User: The target is the UPF0303 protein NT01EI_1570.

Target sequence: MSSEEALARLAAEEQQLQFTLFNPDTAWQLGCALRQEAGRRGLHVTIDIQFAGQTLFHCAMPGTSPDNAEWIRRKRNVVLRFQRSSYAMGMRLTLRNTTLEAFYGLDPADYASQGGSFPLRIVNCGCVGAISVSGAPQLDDHLLVSEVIARFLGINQ

Starting binder: MSREELQRKFNKLYQAYQENGADSEEFKKAFEEFRKALQELEESGDDDDEDDVEFRYKYRKYLRYFARNGLFNQ

Advisor: All structures and binding effects here are computed predictions, not measurements.

User: The first trial makes E54F, Y57Q and F72L in the binder. Glu54 grazes target Arg81, Tyr57 rests on target Leu80 and Arg81, and Phe72 on target Cys125. Tell me whether predicted binding gets better or worse.

Advisor: Far worse. No reliable bound arrangement emerges, so there are no new contacts to show which mutation is responsible. The starting binder remains the current lead.

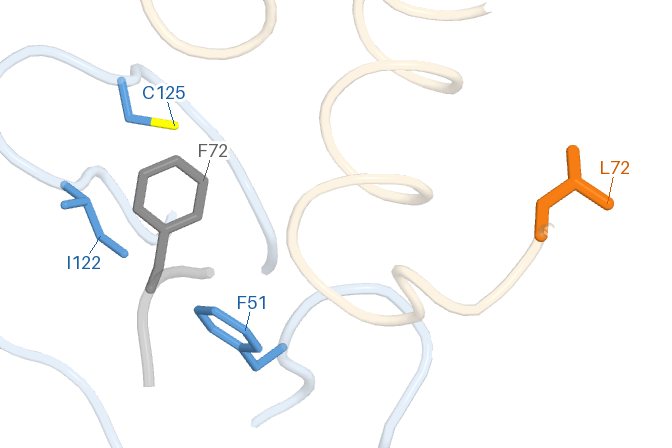
F72L laid onto the earlier pose near target Phe51, Ile122 and Cys125, with the old side chain gray, the new one orange and target residues blue. Throughout, dashed lines are the polar contacts of just the one model drawn; the discussion ignores those that don't recur across predictions.

User: Consider R60H with R68I. Arg60 hydrogen-bonds to the target's Gln83 and the backbone of its Cys125 and Cys127; Arg68 touches target Ala52. Does this raise, lower or preserve predicted binding?

Advisor: It lowers it. Ile68 still touches target Ala52, but of those hydrogen bonds His60 keeps only the one to Cys127. Histidine's shorter reach may contribute, though neither mutation is tested alone.

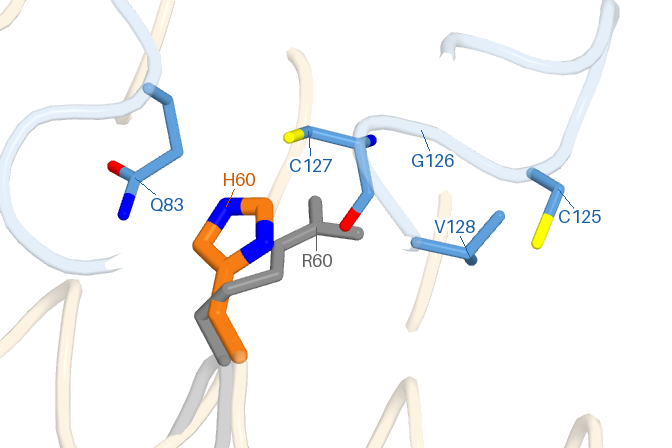
R60H beside target Gln83, Cys125 and Cys127.

User: What is the expected outcome of E50D with Y57W? Glu50 brushes target Phe103 and Tyr104, and Tyr57 lies against target Leu80 and Arg81.

Advisor: Probably greatly diminished binding, with no dependable pose. Tryptophan may be too bulky there, but the shorter Asp50 could also matter.

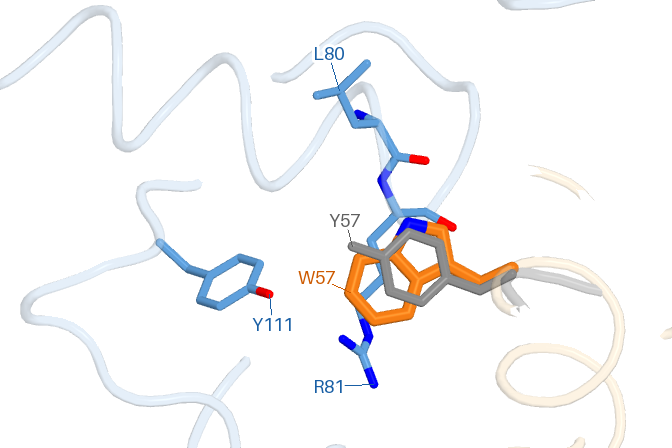
Y57W laid onto the earlier pose near target Leu80, Arg81 and Tyr111.

User: Now R60H comes with R64Q. Arg60 bonds to the target's Gln83 and nearby backbone; Arg64 bonds to the backbone of target Leu80 and Cys127 and touches Val128. Is predicted binding better or worse?

Advisor: Neither; it looks about equal. His60 rests on target Gln83 and Cys127, and Gln64 on target Ala52 and Val128. Both arginines' hydrogen bonds disappear, perhaps offset as binder Glu42 pairs with target Arg121 and binder Arg56 bonds to target Phe82's backbone. The lead stays unchanged.

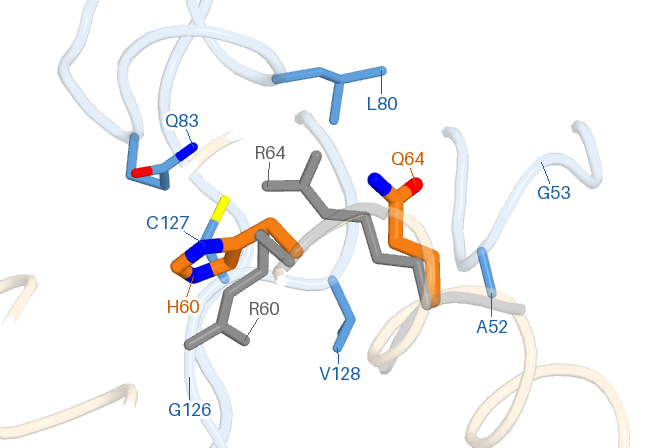
R64Q and R60H among target Ala52, Gln83, Cys127 and Val128.

User: Consider Q39E, Y57W and F72Q. Gln39 touches target Asn124, Tyr57 target Leu80 and Arg81, and Phe72 target Cys125. Does predicted binding rise, fall or hold?

Advisor: It falls sharply, and the binder finds no convincing placement. Trp57 is again a suspect, although polar glutamine may also be a poor substitute for the greasy ring at 72.

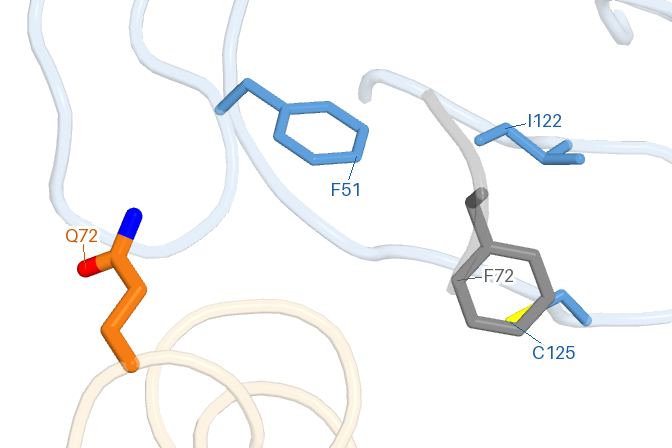
F72Q laid onto the earlier pose near target Phe51, Ile122 and Cys125.

User: What should we expect from E50D, E54I and R64M? The glutamates only skim the target, at Phe103, Tyr104 and Arg81, while Arg64 bonds to the backbone of its Leu80 and Cys127.

Advisor: Probably much weaker binding, without a trustworthy complex. Since Arg64 could be replaced earlier, its lost bonds seem an incomplete explanation.

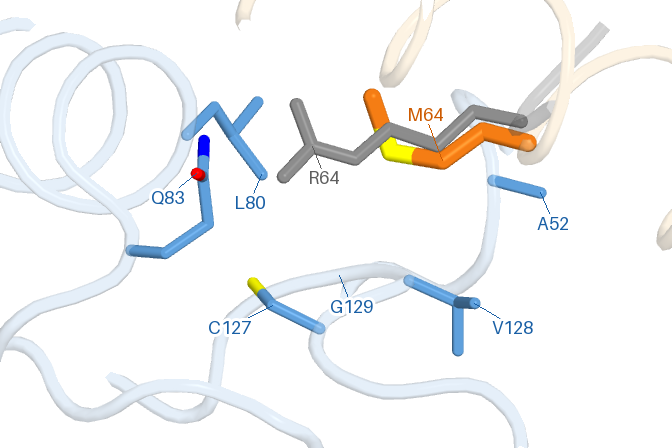
R64M near target Ala52, Leu80, Cys127 and Val128.

User: Tell me whether A67N, R68M and Q74E are predicted to help or hurt. Ala67 grazes target Phe51, Arg68 touches target Ala52, and Gln74 grazes target Leu21.

Advisor: They hurt badly, leaving the pose uncertain. Such light original contacts do not explain the loss.

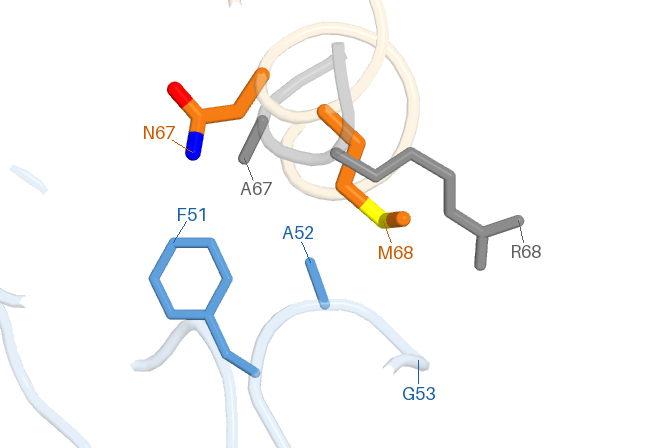
R68M and A67N laid onto the earlier pose beside target Phe51 and Ala52.

User: Consider E42R, D48E and E54Q. Glu42 hydrogen-bonds to target Gln83, Asp48 forms salt bridges with target Arg92 and Arg96, and Glu54 brushes target Arg81. Is modelled binding raised, lowered or preserved?

Advisor: Greatly lowered, with no settled pose. The binder loses negative charge while facing an arginine-rich surface, and the longer Glu48 may fit its partners poorly. Either could contribute.

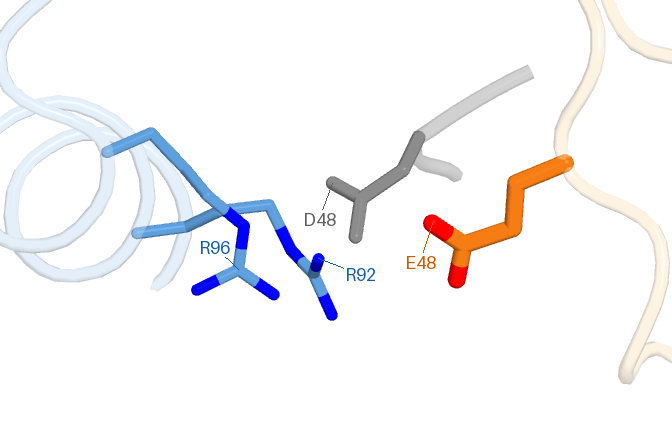
D48E laid onto the earlier pose beside target Arg92 and Arg96.

User: What is the expected outcome of E54K, R68W and N73D? Glu54 skims target Arg81, Arg68 touches target Ala52, and Asn73 skims target Phe22, Asn23 and Phe51.

Advisor: Probably diminished binding. Trp68 spreads over target Pro24, Phe51, Gln54 and Leu56, but Asp73 has no stable contact and binder Arg64 loses its bond to target Cys127. Lys54 also puts positive charge near target Arg81. These costs may outweigh the ring's extra packing.

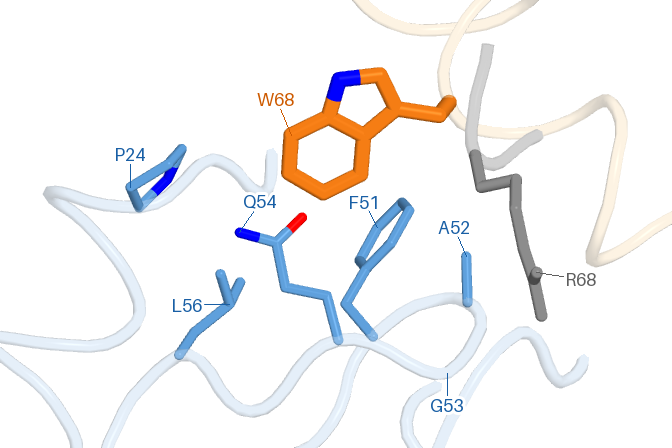
R68W against target Pro24, Phe51, Gln54 and Leu56.

User: Next come R60M, R68E and N73Q. Arg60 bonds to the target's Gln83 and the backbone of its Cys125 and Cys127, Arg68 touches its Ala52, and Asn73 lightly meets its Phe51 area. Better or worse in the prediction?

Advisor: Far worse; no credible complex forms. Methionine cannot donate arginine's hydrogen bonds, and Glu68 brings an acid to a largely nonpolar patch, but their effects cannot be separated.

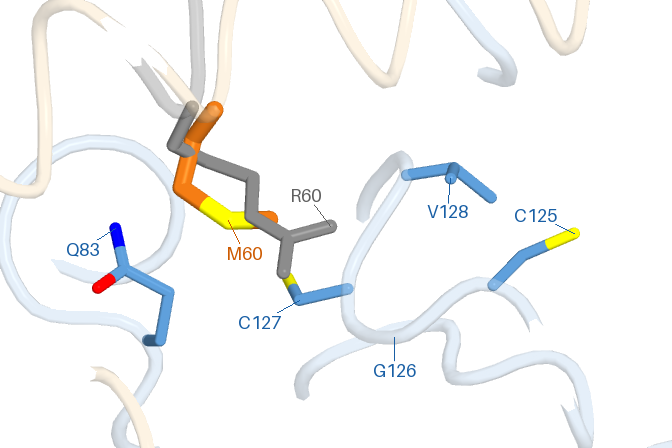
R60M near target Gln83, Cys125 and Cys127.

User: Consider E50R, L63A and R64Q. Glu50 grazes target Phe103 and Tyr104, Leu63 covers target Cys125, and Arg64 bonds to target backbone at Leu80 and Cys127. Does expected binding rise, fall or hold?

Advisor: It falls steeply, with no reliable pose. Gln64 was tolerated alongside His60, so suspicion leans toward the charge reversal at 50 or the smaller side chain at 63.

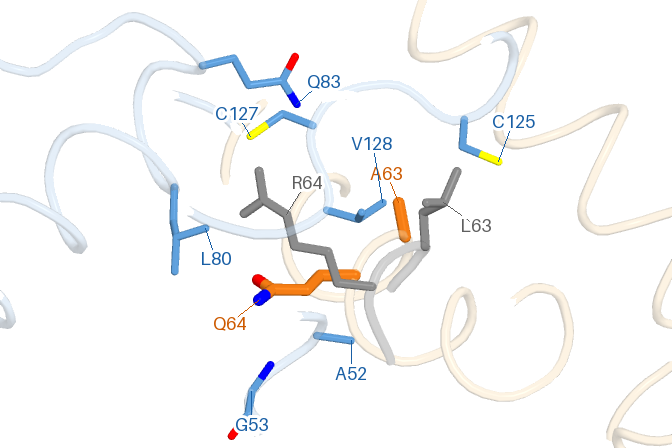
R64Q and L63A near target Leu80, Cys125 and Cys127.

User: What is expected of D48A, R64H and F72L? Asp48 pairs with target Arg92 and Arg96, Arg64 bonds to target Leu80 and Cys127, and Phe72 touches target Cys125.

Advisor: Probably a large loss of binding, as the placement becomes uncertain. Alanine cannot make Asp48's salt bridges, a plausible cause among several.

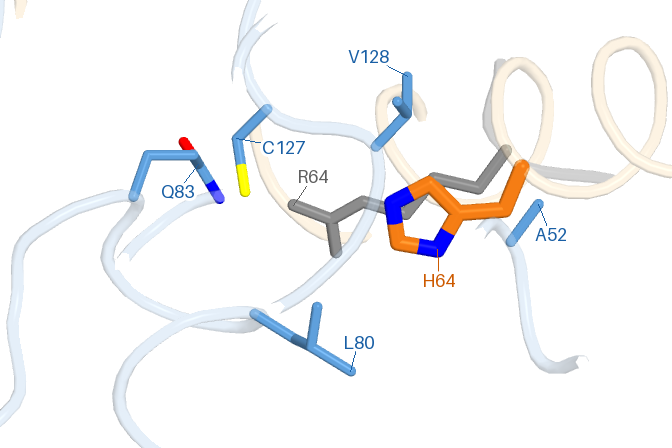
R64H near target Leu80, Cys127 and Val128.

User: Tell me how D47Q, R60K and R64M are predicted to compare with the current lead. Asp47 forms a salt bridge with target Arg84, while Arg60 and Arg64 bond to target backbone around Cys127, Arg60 also reaching Gln83.

Advisor: Worse. Gln47 trades the salt bridge for contacts with target Phe82 and Arg92. Lys60 keeps the backbone bonds but not the bond to target Gln83, and Met64 simply rests on target Ala52 and Val128. The lost polar interactions may together account for the decline.

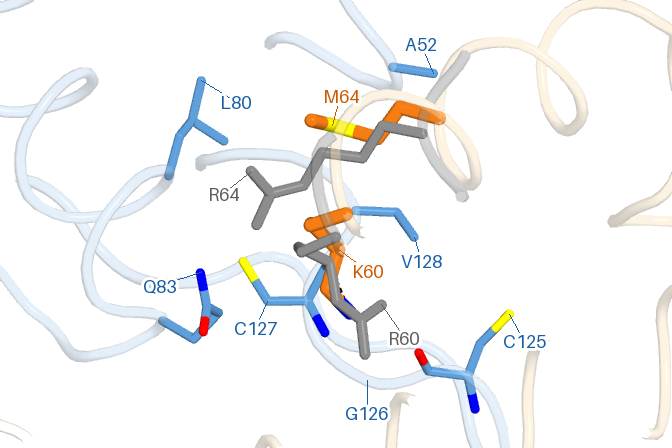
R60K and R64M among target Ala52, Gln83, Cys127 and Val128.

User: Consider E50Y with R68K. Glu50 brushes target Phe103 and Tyr104, and Arg68 sits against target Ala52. Does this raise, lower or preserve predicted binding?

Advisor: It roughly preserves it. Tyr50 leans on target Tyr104 and hydrogen-bonds to its backbone, while Lys68 only skims target Ala52. A gain and a loss may cancel. The starting binder is still the current lead.

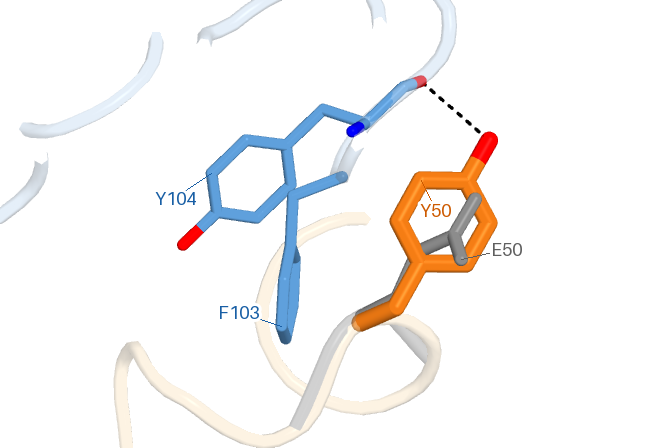
E50Y beside target Phe103 and Tyr104.

User: What is the expected outcome of E50N with L71M? Glu50 lightly meets target Phe103 and Tyr104, and Leu71 has no lasting target contact.

Advisor: Probably improved binding, and both mutations enter the current lead. Asn50 touches target Tyr104 and bonds to its backbone. Flexible Met71 reaches target Phe51 and Ile122, while binder Arg68 gains target Phe51 and binder Phe72 gains target Pro24 and Leu56. Fuller coverage of this hydrophobic patch may outweigh contacts lost by binder Arg60 and Leu63, though neither mutation earns sole credit.

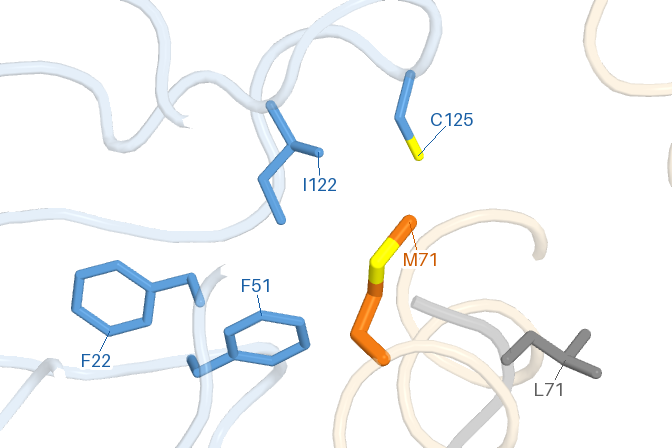
L71M near target Phe22, Phe51 and Ile122, with the old binder laid onto the new pose.

User: Tell me whether V53I with R68E is predicted to bind better or worse than this lead. Val53 touches target Phe82; Arg68 now lies on target Phe51 and Ala52 and hydrogen-bonds to target Gln54.

Advisor: Far worse. Ile53 keeps target Phe82, but Glu68 retains only target Ala52, and binder Phe72 loses target Leu56. The acid seems the likelier cause, being poorly suited to covering nonpolar surface.

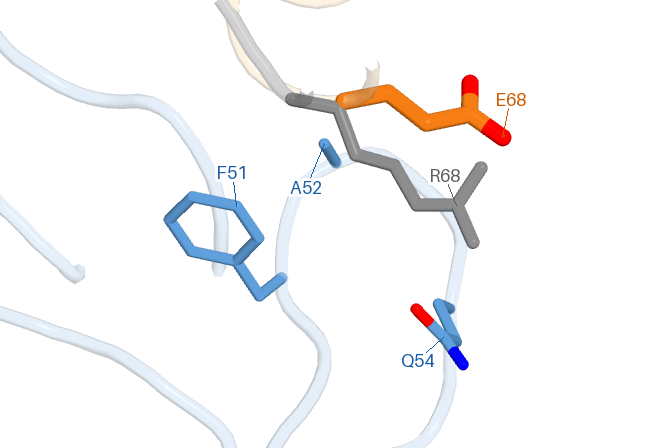
R68E beside target Phe51, Ala52 and Gln54.

User: Consider E42R with D48H. Glu42 bonds to target Gln83, and Asp48 pairs with target Arg92 and Arg96. Does modelled binding rise, fall or hold?

Advisor: It falls heavily, with no dependable pose. Both mutations remove an acid, which plausibly weakens attraction to the target's arginines.

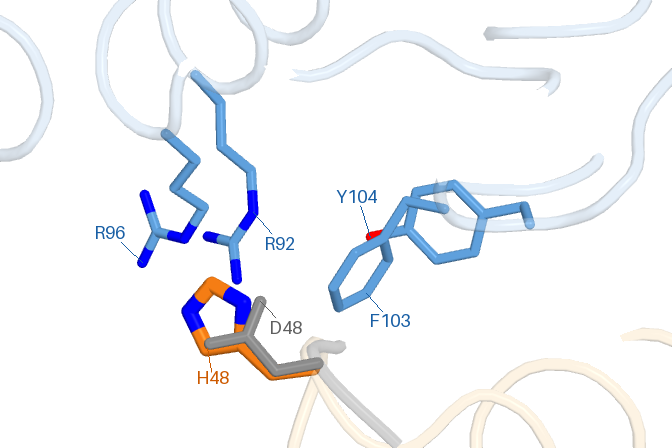
D48H laid onto the earlier pose near target Arg92 and Arg96.

User: What is expected from Y14S with V53I? Tyr14 makes no consistent target contact, and Val53 rests on target Phe82.

Advisor: Probably unchanged binding, so neither is kept. Ser14 likewise makes no steady contact, while Ile53 touches target Phe82 and Tyr104. Isoleucine appears tolerated, which points to R68E as the problem in its earlier pairing.

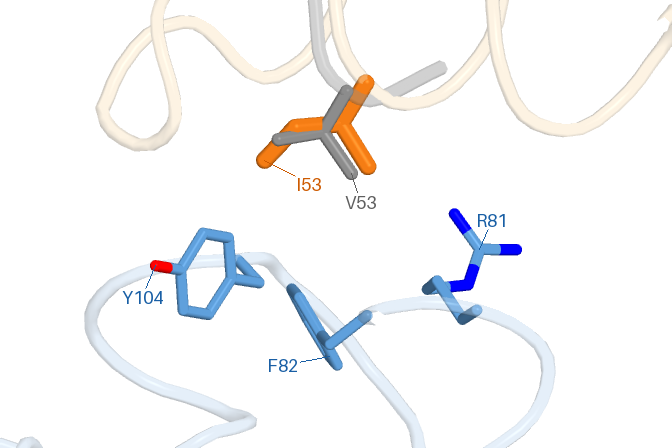
V53I among target Arg81, Phe82 and Tyr104.

User: Tell me whether Y57A, R64A and R68F leave predicted binding better or worse. Tyr57 lies on target Leu80 and Arg81, Arg64 bonds to target backbone at Leu80 and Cys127, and Arg68 meets target Phe51, Ala52 and Gln54.

Advisor: Better, and all three are carried forward. Phe68 covers target Phe51, Ala52, Gln54 and Leu56. Ala57 touches target Arg81, and Ala64 target Ala52 and Val128. Elsewhere, binder Phe31 gains target Cys125, binder Asp47 pairs with target Arg92, and binder Asn50 bonds to target Arg81. Small side chains may let the helix settle while the ring covers nonpolar surface, but their contributions are not isolated.

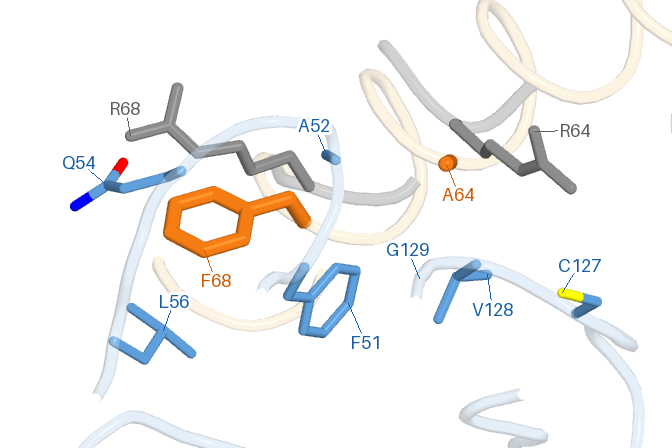
R64A and R68F among target Phe51, Ala52, Leu56 and Val128.

User: Which design is best overall, and what does this target want?

Advisor: The best carries E50N, Y57A, R64A, R68F and L71M, and is predicted to bind far better than the start.

Final binder: MSREELQRKFNKLYQAYQENGADSEEFKKAFEEFRKALQELEESGDDDDNDDVEFRAKYRKYLAYFAFNGMFNQ

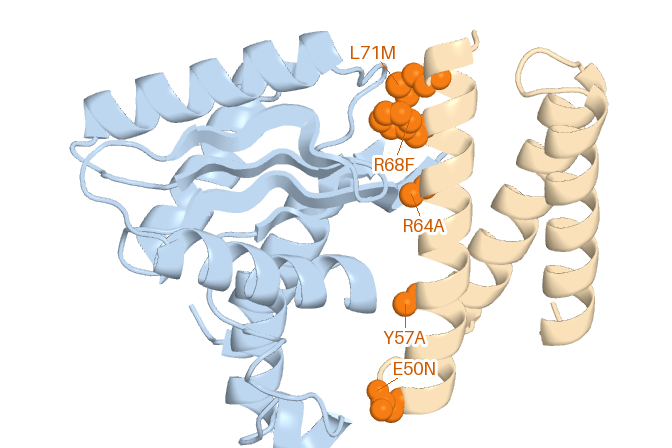
The whole final complex, with the target pale blue, the binder pale orange and side chains differing from the start as orange spheres.

The predictions favor acids at binder positions 47 and 48, facing target Arg92 and Arg96, and a neutral hydrogen-bonding residue at 50 for target Tyr104 and Arg81. Binder Arg35 and Arg60 supply hydrogen bonds to the target backbone at Asn124, Cys125 and Cys127, although histidine at 60 is tolerated in one combination.

The rest is mostly nonpolar. Valine or isoleucine at 53 suits target Phe82, and binder Phe31 and Leu63 cover target Cys125. Alanine suffices at 57, 64 and 67, while binder Phe68, Met71 and Phe72 cover the patch around target Phe51, Leu56 and Pro24.

The predictions argue against glutamate at 68, tryptophan at 57, arginine at 42, and replacing binder Asp48 or Phe72. Each appears only alongside other mutations, so these are recurring warnings rather than proven individual effects.